Student: The target is a DUF1643 domain-containing protein from Pseudomonas: MTAIISECGTYRYQLTRPGDMHADKGAALFLMLNPSTADATLDDPTIRRCRAFARAWGCNGITVANLYALRATNPADLWKSFDPVGPENDQYLRHLAREHTDVVCAWGANAQAERAEIVTRLLLGAGARLWCLGTTKDGHPRHPLYVRGDHPLLRWPEVTP

The starting binder is an antibody Fv: VH: EVQLVQSGAEVKKPGESLKISCKGSGYIFADYFIGWVRQMPGKGLEWMGDIFPLRSYIYYSEKFKVQVTISADKSISTAYLQWSSLKASDTAMYYCARSYTDTFGELAYWGQGTLVTVSS VL: DIVMTQTPLSLSVTPGQPASISCRSSQSLDEPDDDPELHWYLQKPGQSPQLLIYEISNRFEGVPDRFSGSGSGTDFTLKISRVEAEDVGVYYCMQNSDETLTFGQGTKVEIK

Here is the predicted structure of the unmutated complex.
Amino acid sequence: MTAIISECGTYRYQLTRPGDMHADKGAALFLMLNPSTADATLDDPTIRRCRAFARAWGCNGITVANLYALRATNPADLWKSFDPVGPENDQYLRHLAREHTDVVCAWGANAQAERAEIVTRLLLGAGARLWCLGTTKDGHPRHPLYVRGDHPLLRWPEVTP
Amino acid sequence: EVQLVQSGAEVKKPGESLKISCKGSGYIFADYFIGWVRQMPGKGLEWMGDIFPLRSYIYYSEKFKVQVTISADKSISTAYLQWSSLKASDTAMYYCARSYTDTFGELAYWGQGTLVTVSS
Amino acid sequence: DIVMTQTPLSLSVTPGQPASISCRSSQSLDEPDDDPELHWYLQKPGQSPQLLIYEISNRFEGVPDRFSGSGSGTDFTLKISRVEAEDVGVYYCMQNSDETLTFGQGTKVEIK
Repeated sequence: MTAIISECGTYRYQLTRPGDMHADKGAALFLMLNPSTADATLDDPTIRRCRAFARAWGCNGITVANLYALRATNPADLWKSFDPVGPENDQYLRHLAREHTDVVCAWGANAQAERAEIVTRLLLGAGARLWCLGTTKDGHPRHPLYVRGDHPLLRWPEVTP
Repeated sequence: EVQLVQSGAEVKKPGESLKISCKGSGYIFADYFIGWVRQMPGKGLEWMGDIFPLRSYIYYSEKFKVQVTISADKSISTAYLQWSSLKASDTAMYYCARSYTDTFGELAYWGQGTLVTVSS
Repeated sequence: DIVMTQTPLSLSVTPGQPASISCRSSQSLDEPDDDPELHWYLQKPGQSPQLLIYEISNRFEGVPDRFSGSGSGTDFTLKISRVEAEDVGVYYCMQNSDETLTFGQGTKVEIK
């Protein structure tokens, strides 16, 4: 269990959790909205859900990255911050995209469209293949708490006419 | 034993504000979705929206999105449904309900309901 | 918006006889972008709604085995194998796809 937290403690760029058994695949990379202020050693419902999905896919644990690296329990607090993204976040995102090649996008309905577009282009430019657990009405990848544990992993963005 | 206890019946006039409550006990309040459901007199059930209190994730039905505010106070295990200006058409029974598991889904545990009457 | 349509809207049943309630969705609940979950509720006179069947066919705690659910796609059914006096009330189907919940309009079940 590890976390990459900025020196000032304001930002969390990466969180990892180990798998419970041998698996054919590495860790599953989830791209979420932003980290909570929860303890790096304790799982909240969101992290438990991500680990359950990864286990079902045969992955060896999870890595979590975010559109915004700012640690905030309430997403509304992102919009009160001078820099919710964090100065190193895009560097970490680019590195993780190359390392994992597959990214499960799951940031939910609270994301700003401009930031989501920037990160999507960043990940695709790094050569990543993007997936989701379905989409909201506004086209955002669904948050893991809003889907069944057996929901299929879908290619995203969808190829549409 | 999961219990949801709602605030008492309200009699209001059009234009007044109102905030009704739903207090959860017997579980970790912040970890479960709470939904709000309206039932107009003699009518069926209508989902209004829900909240995940731990992160304040809120989803509204499009019909109710601008008519009400859903909120929660984790420190006292209470969810709220709030109107800034009531209308006579808001006369209804309002239920809160909790999901079965910590994932969004079916409404398994229901409050007793709060009757709101709005008349001039 | 997914519309849930119940038939019949009212049902009068002799005690001990079977009853069947149909619920149809305006679009398939099996689509890849959706995570289709379909549930059934009973609201007895003067009471809060109570969950009967979750995820199409699973009985909730304390629900008698005379209640069963089935279906897929757009068509779902609740069956009561032998209606008893305590089964009187309004039955609702509900779907929870796409972060939203939609109830059917209800089926009133009475004993004749």

What does the site look like?

Tutor: It is mostly loops, with a helical patch at Pro45, Arg48 and Arg49. Leu145 and Tyr146 offer hydrophobic surface between the positively charged Arg142 and Arg148. Binder residues carry HC or LC for heavy or light chain, and unprefixed residues are the target's. Numbering is sequential along each chain. All the structures and binding effects we discuss are computed, not measured.

Student: Should HC R55V be avoided?

Tutor: Yes, predicted binding drops against the reference, our best design so far. HC Arg55, in CDR-H2, hydrogen-bonds to Asn34 and to the backbones of Asn34, Ala72 and Thr73, while resting against Ser36 and Thr73. Valine has neither the reach nor the side-chain donors for this, which probably explains the loss, though the mutant cannot be placed reliably on the target.

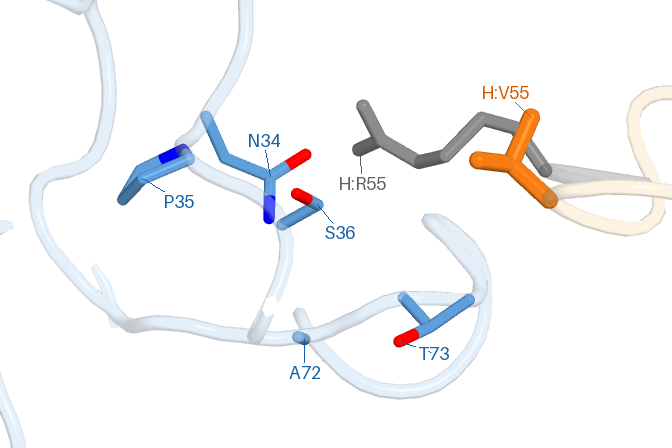
HC R55V is laid onto the reference pose near Asn34, Ala72 and Thr73, with the old side chain gray, the new one orange and target residues blue. Throughout, dashed lines are the polar contacts of just the one model drawn; the text goes by what most predictions agree on, which may be fewer bonds.

Student: Imagine a mutant differing only by LC D33K and LC D98G. How does its affinity compare?

Tutor: It is predicted to be far higher, and this becomes the reference. In CDR-L1, LC Asp33 only grazes the target, whereas LC Lys33 and its neighbor LC Pro32 both hydrogen-bond to His151 through their backbones. In CDR-L3, LC Gly98 gives up the aspartate's salt bridge to Arg142, and elsewhere HC Tyr57 loses a hydrogen bond to His143. Less crowding of negative charge may help these acidic loops settle, but neither edit can be credited alone.

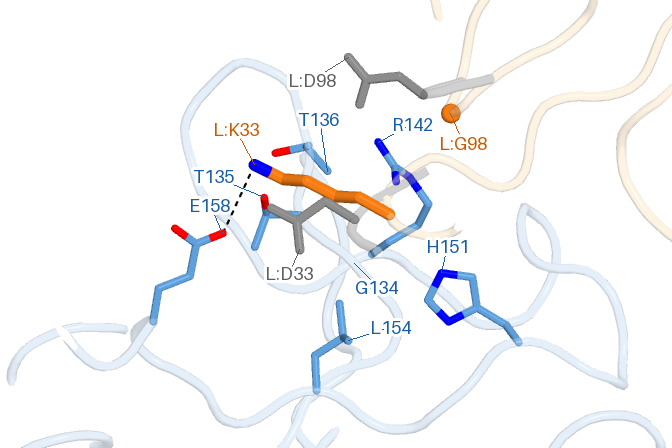
LC D33K and LC D98G are shown with Gly134, Arg142, His151 and Leu154.

Student: Which binds more tightly, the LC D34S mutant or the reference?

Tutor: The reference, by a wide predicted margin. LC Asp34 forms a salt bridge with Arg142, while the neutral serine hydrogen-bonds to Arg148 instead. LC Pro32 loses its bond to His151, and LC Asp35 its hold on Arg148. New contacts, including a salt bridge from LC Asp1 to Lys137, apparently cannot compensate. The aspartate may keep CDR-L1 in position.

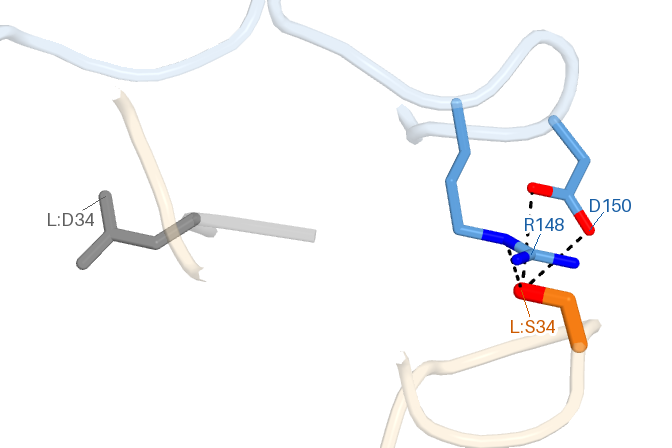
LC D34S is shown near Arg148 and Asp150, with the reference laid onto the mutant's pose.

Student: Weaker or stronger with LC P32S and LC E37D?

Tutor: Weaker, in the prediction. LC Pro32 bonds to His151 and lies against Pro152, while serine contacts Arg148 and hydrogen-bonds to Asp150. LC Asp37 keeps the glutamate's salt bridge with Arg148 but, one carbon shorter, no longer packs against it. Either that or the loss of proline's rigidity could be responsible.

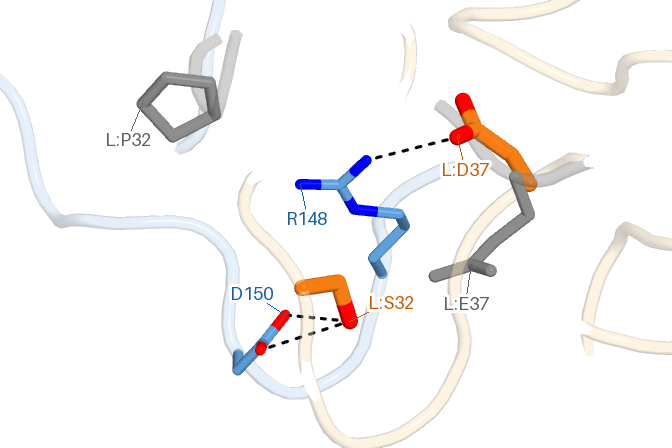
LC P32S and LC E37D appear beside Arg148 and Asp150, with the reference laid onto the mutant's pose.

Student: Should HC Y59I be avoided?

Tutor: Yes, modelled binding falls sharply. HC Tyr59, in CDR-H2, only brushes Ala109 and Lys137, and isoleucine gains packing against Tyr146, so the local contacts don't explain it. Farther off, LC Asp35 gains a salt bridge to Arg148, but LC Asp34 loses its bridge to Arg142 and LC Pro32 its bond to His151. The ring may help set how the whole Fv sits.

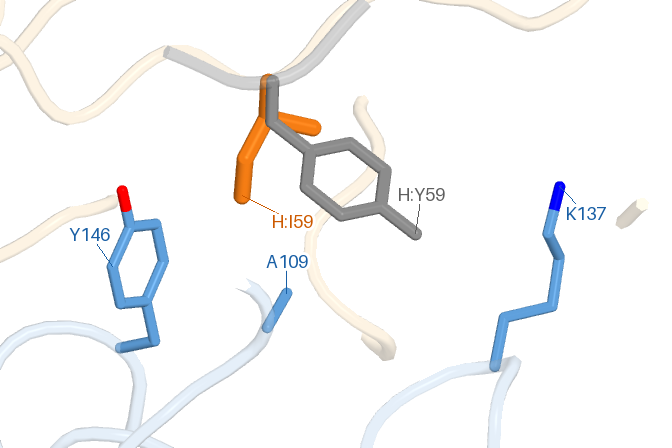
HC Y59I is shown with Ala109, Lys137 and Tyr146.

Student: Suppose the only edit is HC D50I. What happens to affinity?

Tutor: It is expected to be much lower. HC Asp50 has only marginal contact with Tyr146, and the mutant has no dependable pose, so contacts reveal little. Perhaps a branched hydrophobic side chain disturbs polar interactions that support CDR-H2.

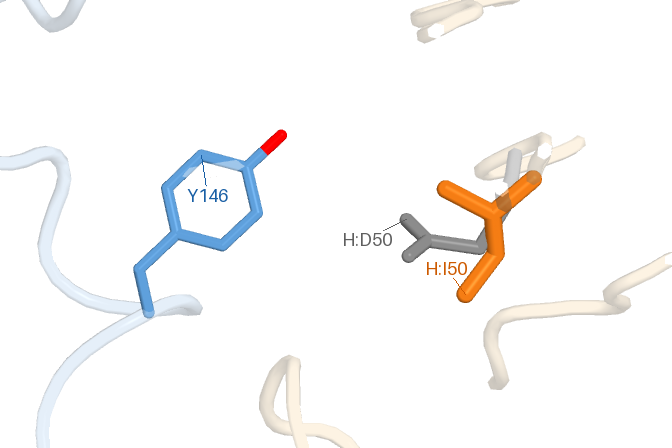
HC D50I is shown beside Tyr146.

Student: Compare HC Y57T with the reference. Which holds the target better?

Tutor: The reference is predicted to, by far. HC Tyr57 lays its ring against Pro75 and His143. Threonine retains a hydroxyl but is probably too small to span them, although its placement is uncertain.

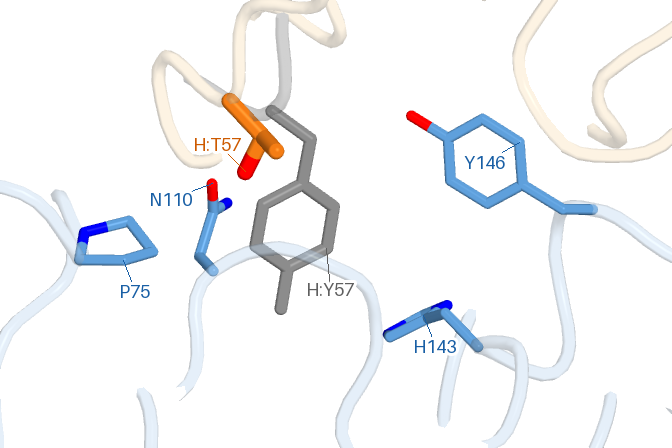
HC Y57T appears among Pro75, Asn110, His143 and Tyr146.

Student: Is the binder weaker or stronger with HC D102E?

Tutor: Stronger, as computed, so the edit joins the reference. At this CDR-H3 position both acids touch Pro45 and form a salt bridge with Arg48, while neighboring HC Thr103 loses contact with Arg49 and Leu145. No new contact explains the gain, but glutamate's extra carbon may let it reach Arg48 with less strain.

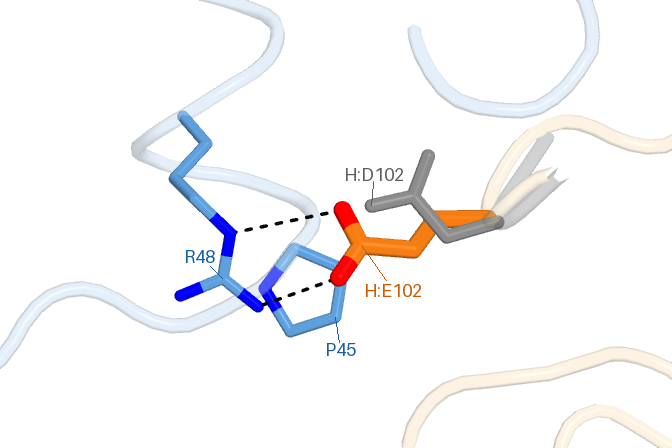
HC D102E is shown with Pro45 and Arg48.

Student: On this updated reference, should LC D34S be avoided?

Tutor: Yes, predicted binding drops again, though less steeply. Serine trades the Arg142 salt bridge for hydrogen bonds to Arg148 and Asp150, and LC Pro32 again loses its bond to His151. The same losses in two backgrounds support the idea that LC Asp34 anchors its loop.

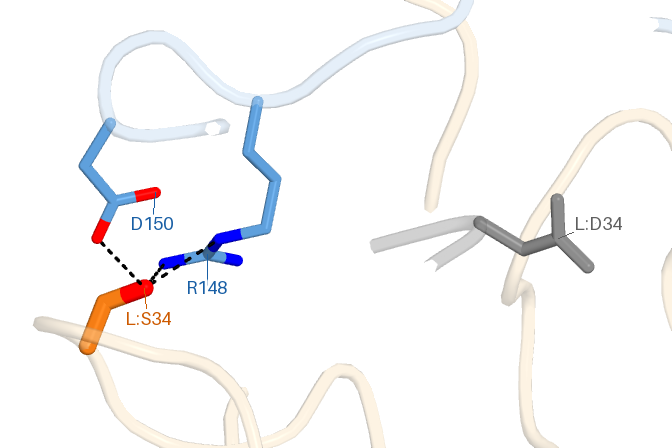
LC D34S appears with Arg148 and Asp150, with the reference overlaid on the mutant's pose.

Student: Picture the reference with just LC D35Y. How does affinity compare?

Tutor: Predicted affinity is roughly unchanged, and the reference stays. LC Asp35 touches Val147, Arg148 and His151 and hydrogen-bonds to the Arg148 backbone, but sits near the like-charged Asp150. Tyrosine loses both the bond and the repulsion, and lies against Arg148, His151 and Pro152. Those effects plausibly cancel.

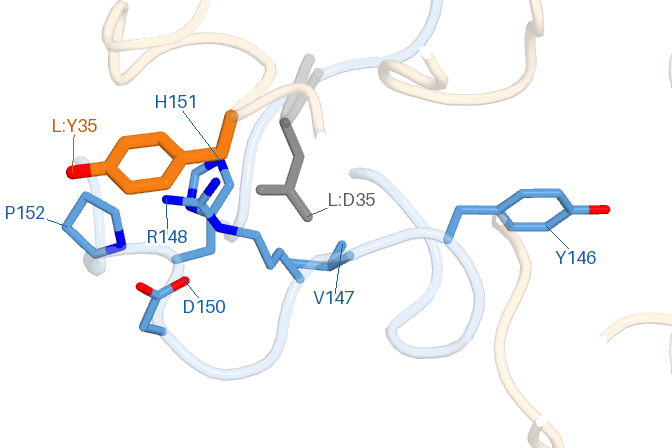
LC D35Y is shown with Val147, Arg148, Asp150, His151 and Pro152.

Student: Which binds more tightly, the LC N96K mutant or the reference?

Tutor: The mutant, according to the prediction, and it becomes the reference. LC Asn96, in CDR-L3, makes no lasting contact with the target. The longer lysine donates a hydrogen bond to the Tyr146 backbone, and the backbone of LC Pro36 gains one to Arg148. Reaching a backbone carbonyl may be why a positive charge suits this spot in an arginine-rich site.

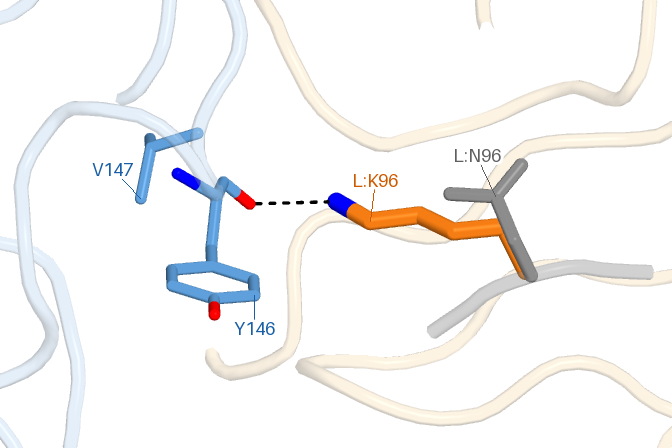
LC N96K is shown beside Tyr146 and Val147.

Student: Weaker or stronger with LC E99F?

Tutor: Much weaker, as modelled. LC Glu99 rests against Arg142 and Tyr146 and pairs with the arginine's charge. No trustworthy pose emerges for the mutant, but phenylalanine cannot form that salt bridge, and its rigid ring may fit poorly.

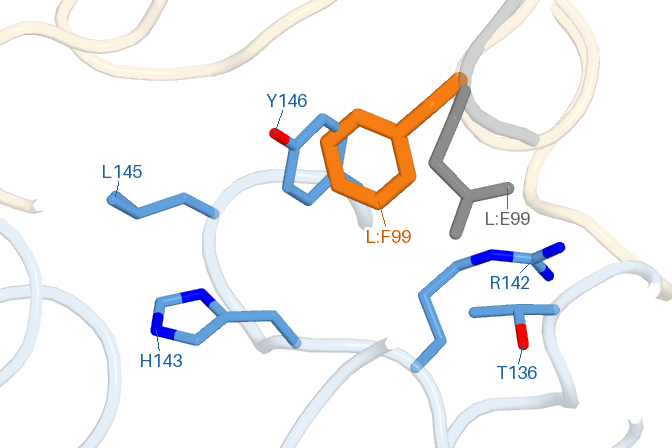
LC E99F is laid onto the reference pose near Arg142, His143 and Tyr146.

Student: Should the combination of HC D31T and HC F52V be avoided?

Tutor: Yes, expected binding falls a long way. HC Asp31, in CDR-H1, touches Pro45 and forms a salt bridge with Arg48, while HC Phe52 covers Pro45 and Leu145. Threonine removes the charge and valine shrinks the hydrophobic cover. With both edits made together and the resulting pose uncertain, the blame cannot be divided.

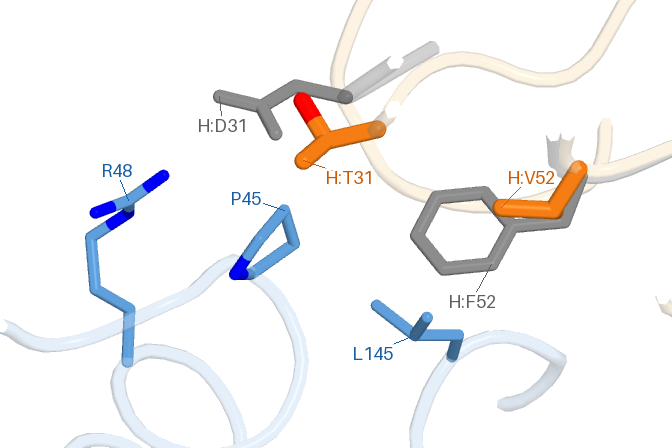
HC D31T and HC F52V are laid onto the reference pose with Pro45, Arg48 and Leu145.

Student: Imagine HC F104W as the sole edit. Where does affinity land?

Tutor: Far below the reference, in the prediction. Like HC Phe104, tryptophan packs against Tyr146 and makes a backbone-to-backbone hydrogen bond with Leu145. The losses lie elsewhere: LC Glu37 and LC Glu55 lose their salt bridges to Arg148, and LC Glu99 its packing against Arg142. The larger ring may nudge the light chain out of position.

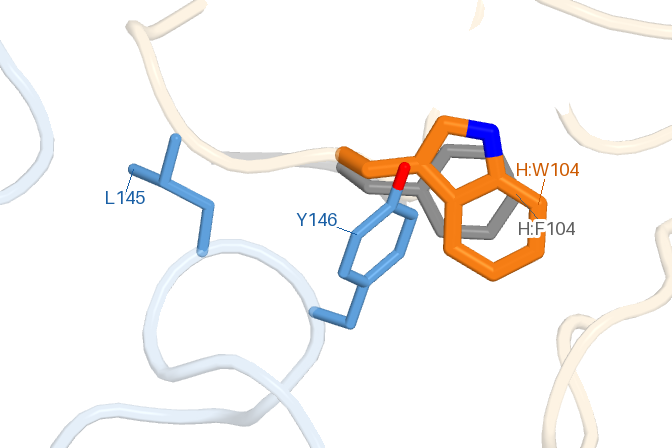
HC F104W is shown with Leu145 and Tyr146.

Student: Between HC Y57F and the reference, which binds more tightly?

Tutor: Neither; they look equivalent in the prediction, so tyrosine stays. Both rings lie against Pro75 and His143. Together with the threonine mutant, this suggests that the ring matters and the hydroxyl is dispensable.

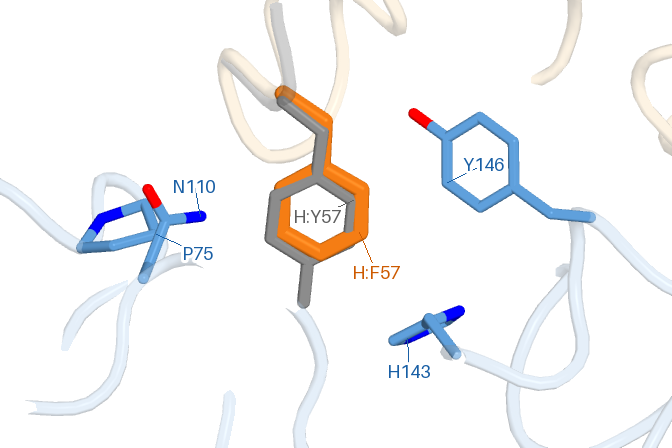
HC Y57F appears among Pro75, Asn110, His143 and Tyr146.

Student: Weaker or stronger with HC D31F?

Tutor: Predicted binding is far weaker. HC Asp31 meets Pro45 and Arg48, whereas the mutant has no reliable placement. A ring could in principle pack against proline, but it cannot replace the salt bridge. This position is evidently sensitive by itself, whether to lost charge or added bulk.

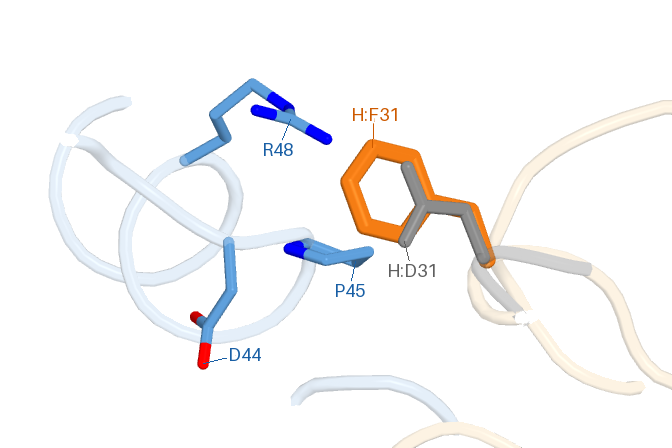
HC D31F is laid onto the reference pose near Asp44, Pro45 and Arg48.

Student: Which design comes out best overall?

Tutor: The one carrying HC D102E with LC D33K, LC N96K and LC D98G. It has a confidently modelled interface and is predicted to bind far better than the start: VH: EVQLVQSGAEVKKPGESLKISCKGSGYIFADYFIGWVRQMPGKGLEWMGDIFPLRSYIYYSEKFKVQVTISADKSISTAYLQWSSLKASDTAMYYCARSYTETFGELAYWGQGTLVTVSS VL: DIVMTQTPLSLSVTPGQPASISCRSSQSLDEPKDDPELHWYLQKPGQSPQLLIYEISNRFEGVPDRFSGSGSGTDFTLKISRVEAEDVGVYYCMQKSGETLTFGQGTKVEIK

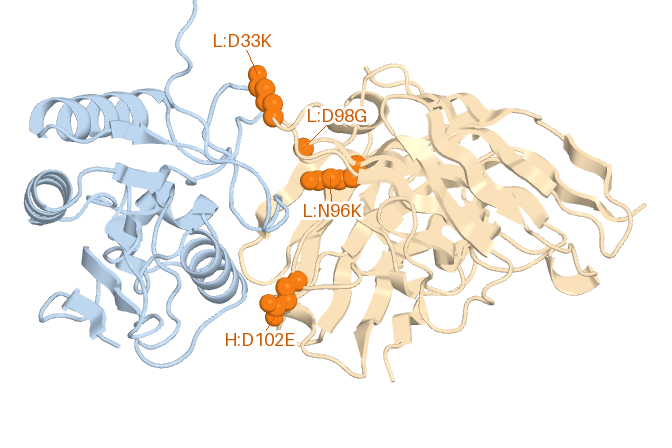
The whole final complex shows the target in pale blue and the binder in pale orange, with side chains that differ from the start as orange spheres.

Student: So what does this target want from a binder?

Tutor: The predictions favor acids facing its arginines: HC Asp31 and HC Glu102 at Arg48, LC Asp34 and LC Glu99 at Arg142, and LC Glu37 and LC Glu55 at Arg148. They also favor long donors that reach the target's backbone, HC Arg55 and LC Lys96, and the pairing of LC Lys33 with LC Gly98. Aromatic rings supply the packing, with HC Phe33, HC Phe52 and HC Phe104 around Pro45, Leu145 and Tyr146, and tyrosine or phenylalanine at HC 57. LC 35 accepts aspartate or tyrosine.

They argue against removing the acids at HC 31, LC 34 or LC 99, shortening HC 55 or HC 57, and enlarging HC 104. They also favor keeping HC Asp50 and HC Tyr59, which seem to matter more than their modest contacts suggest.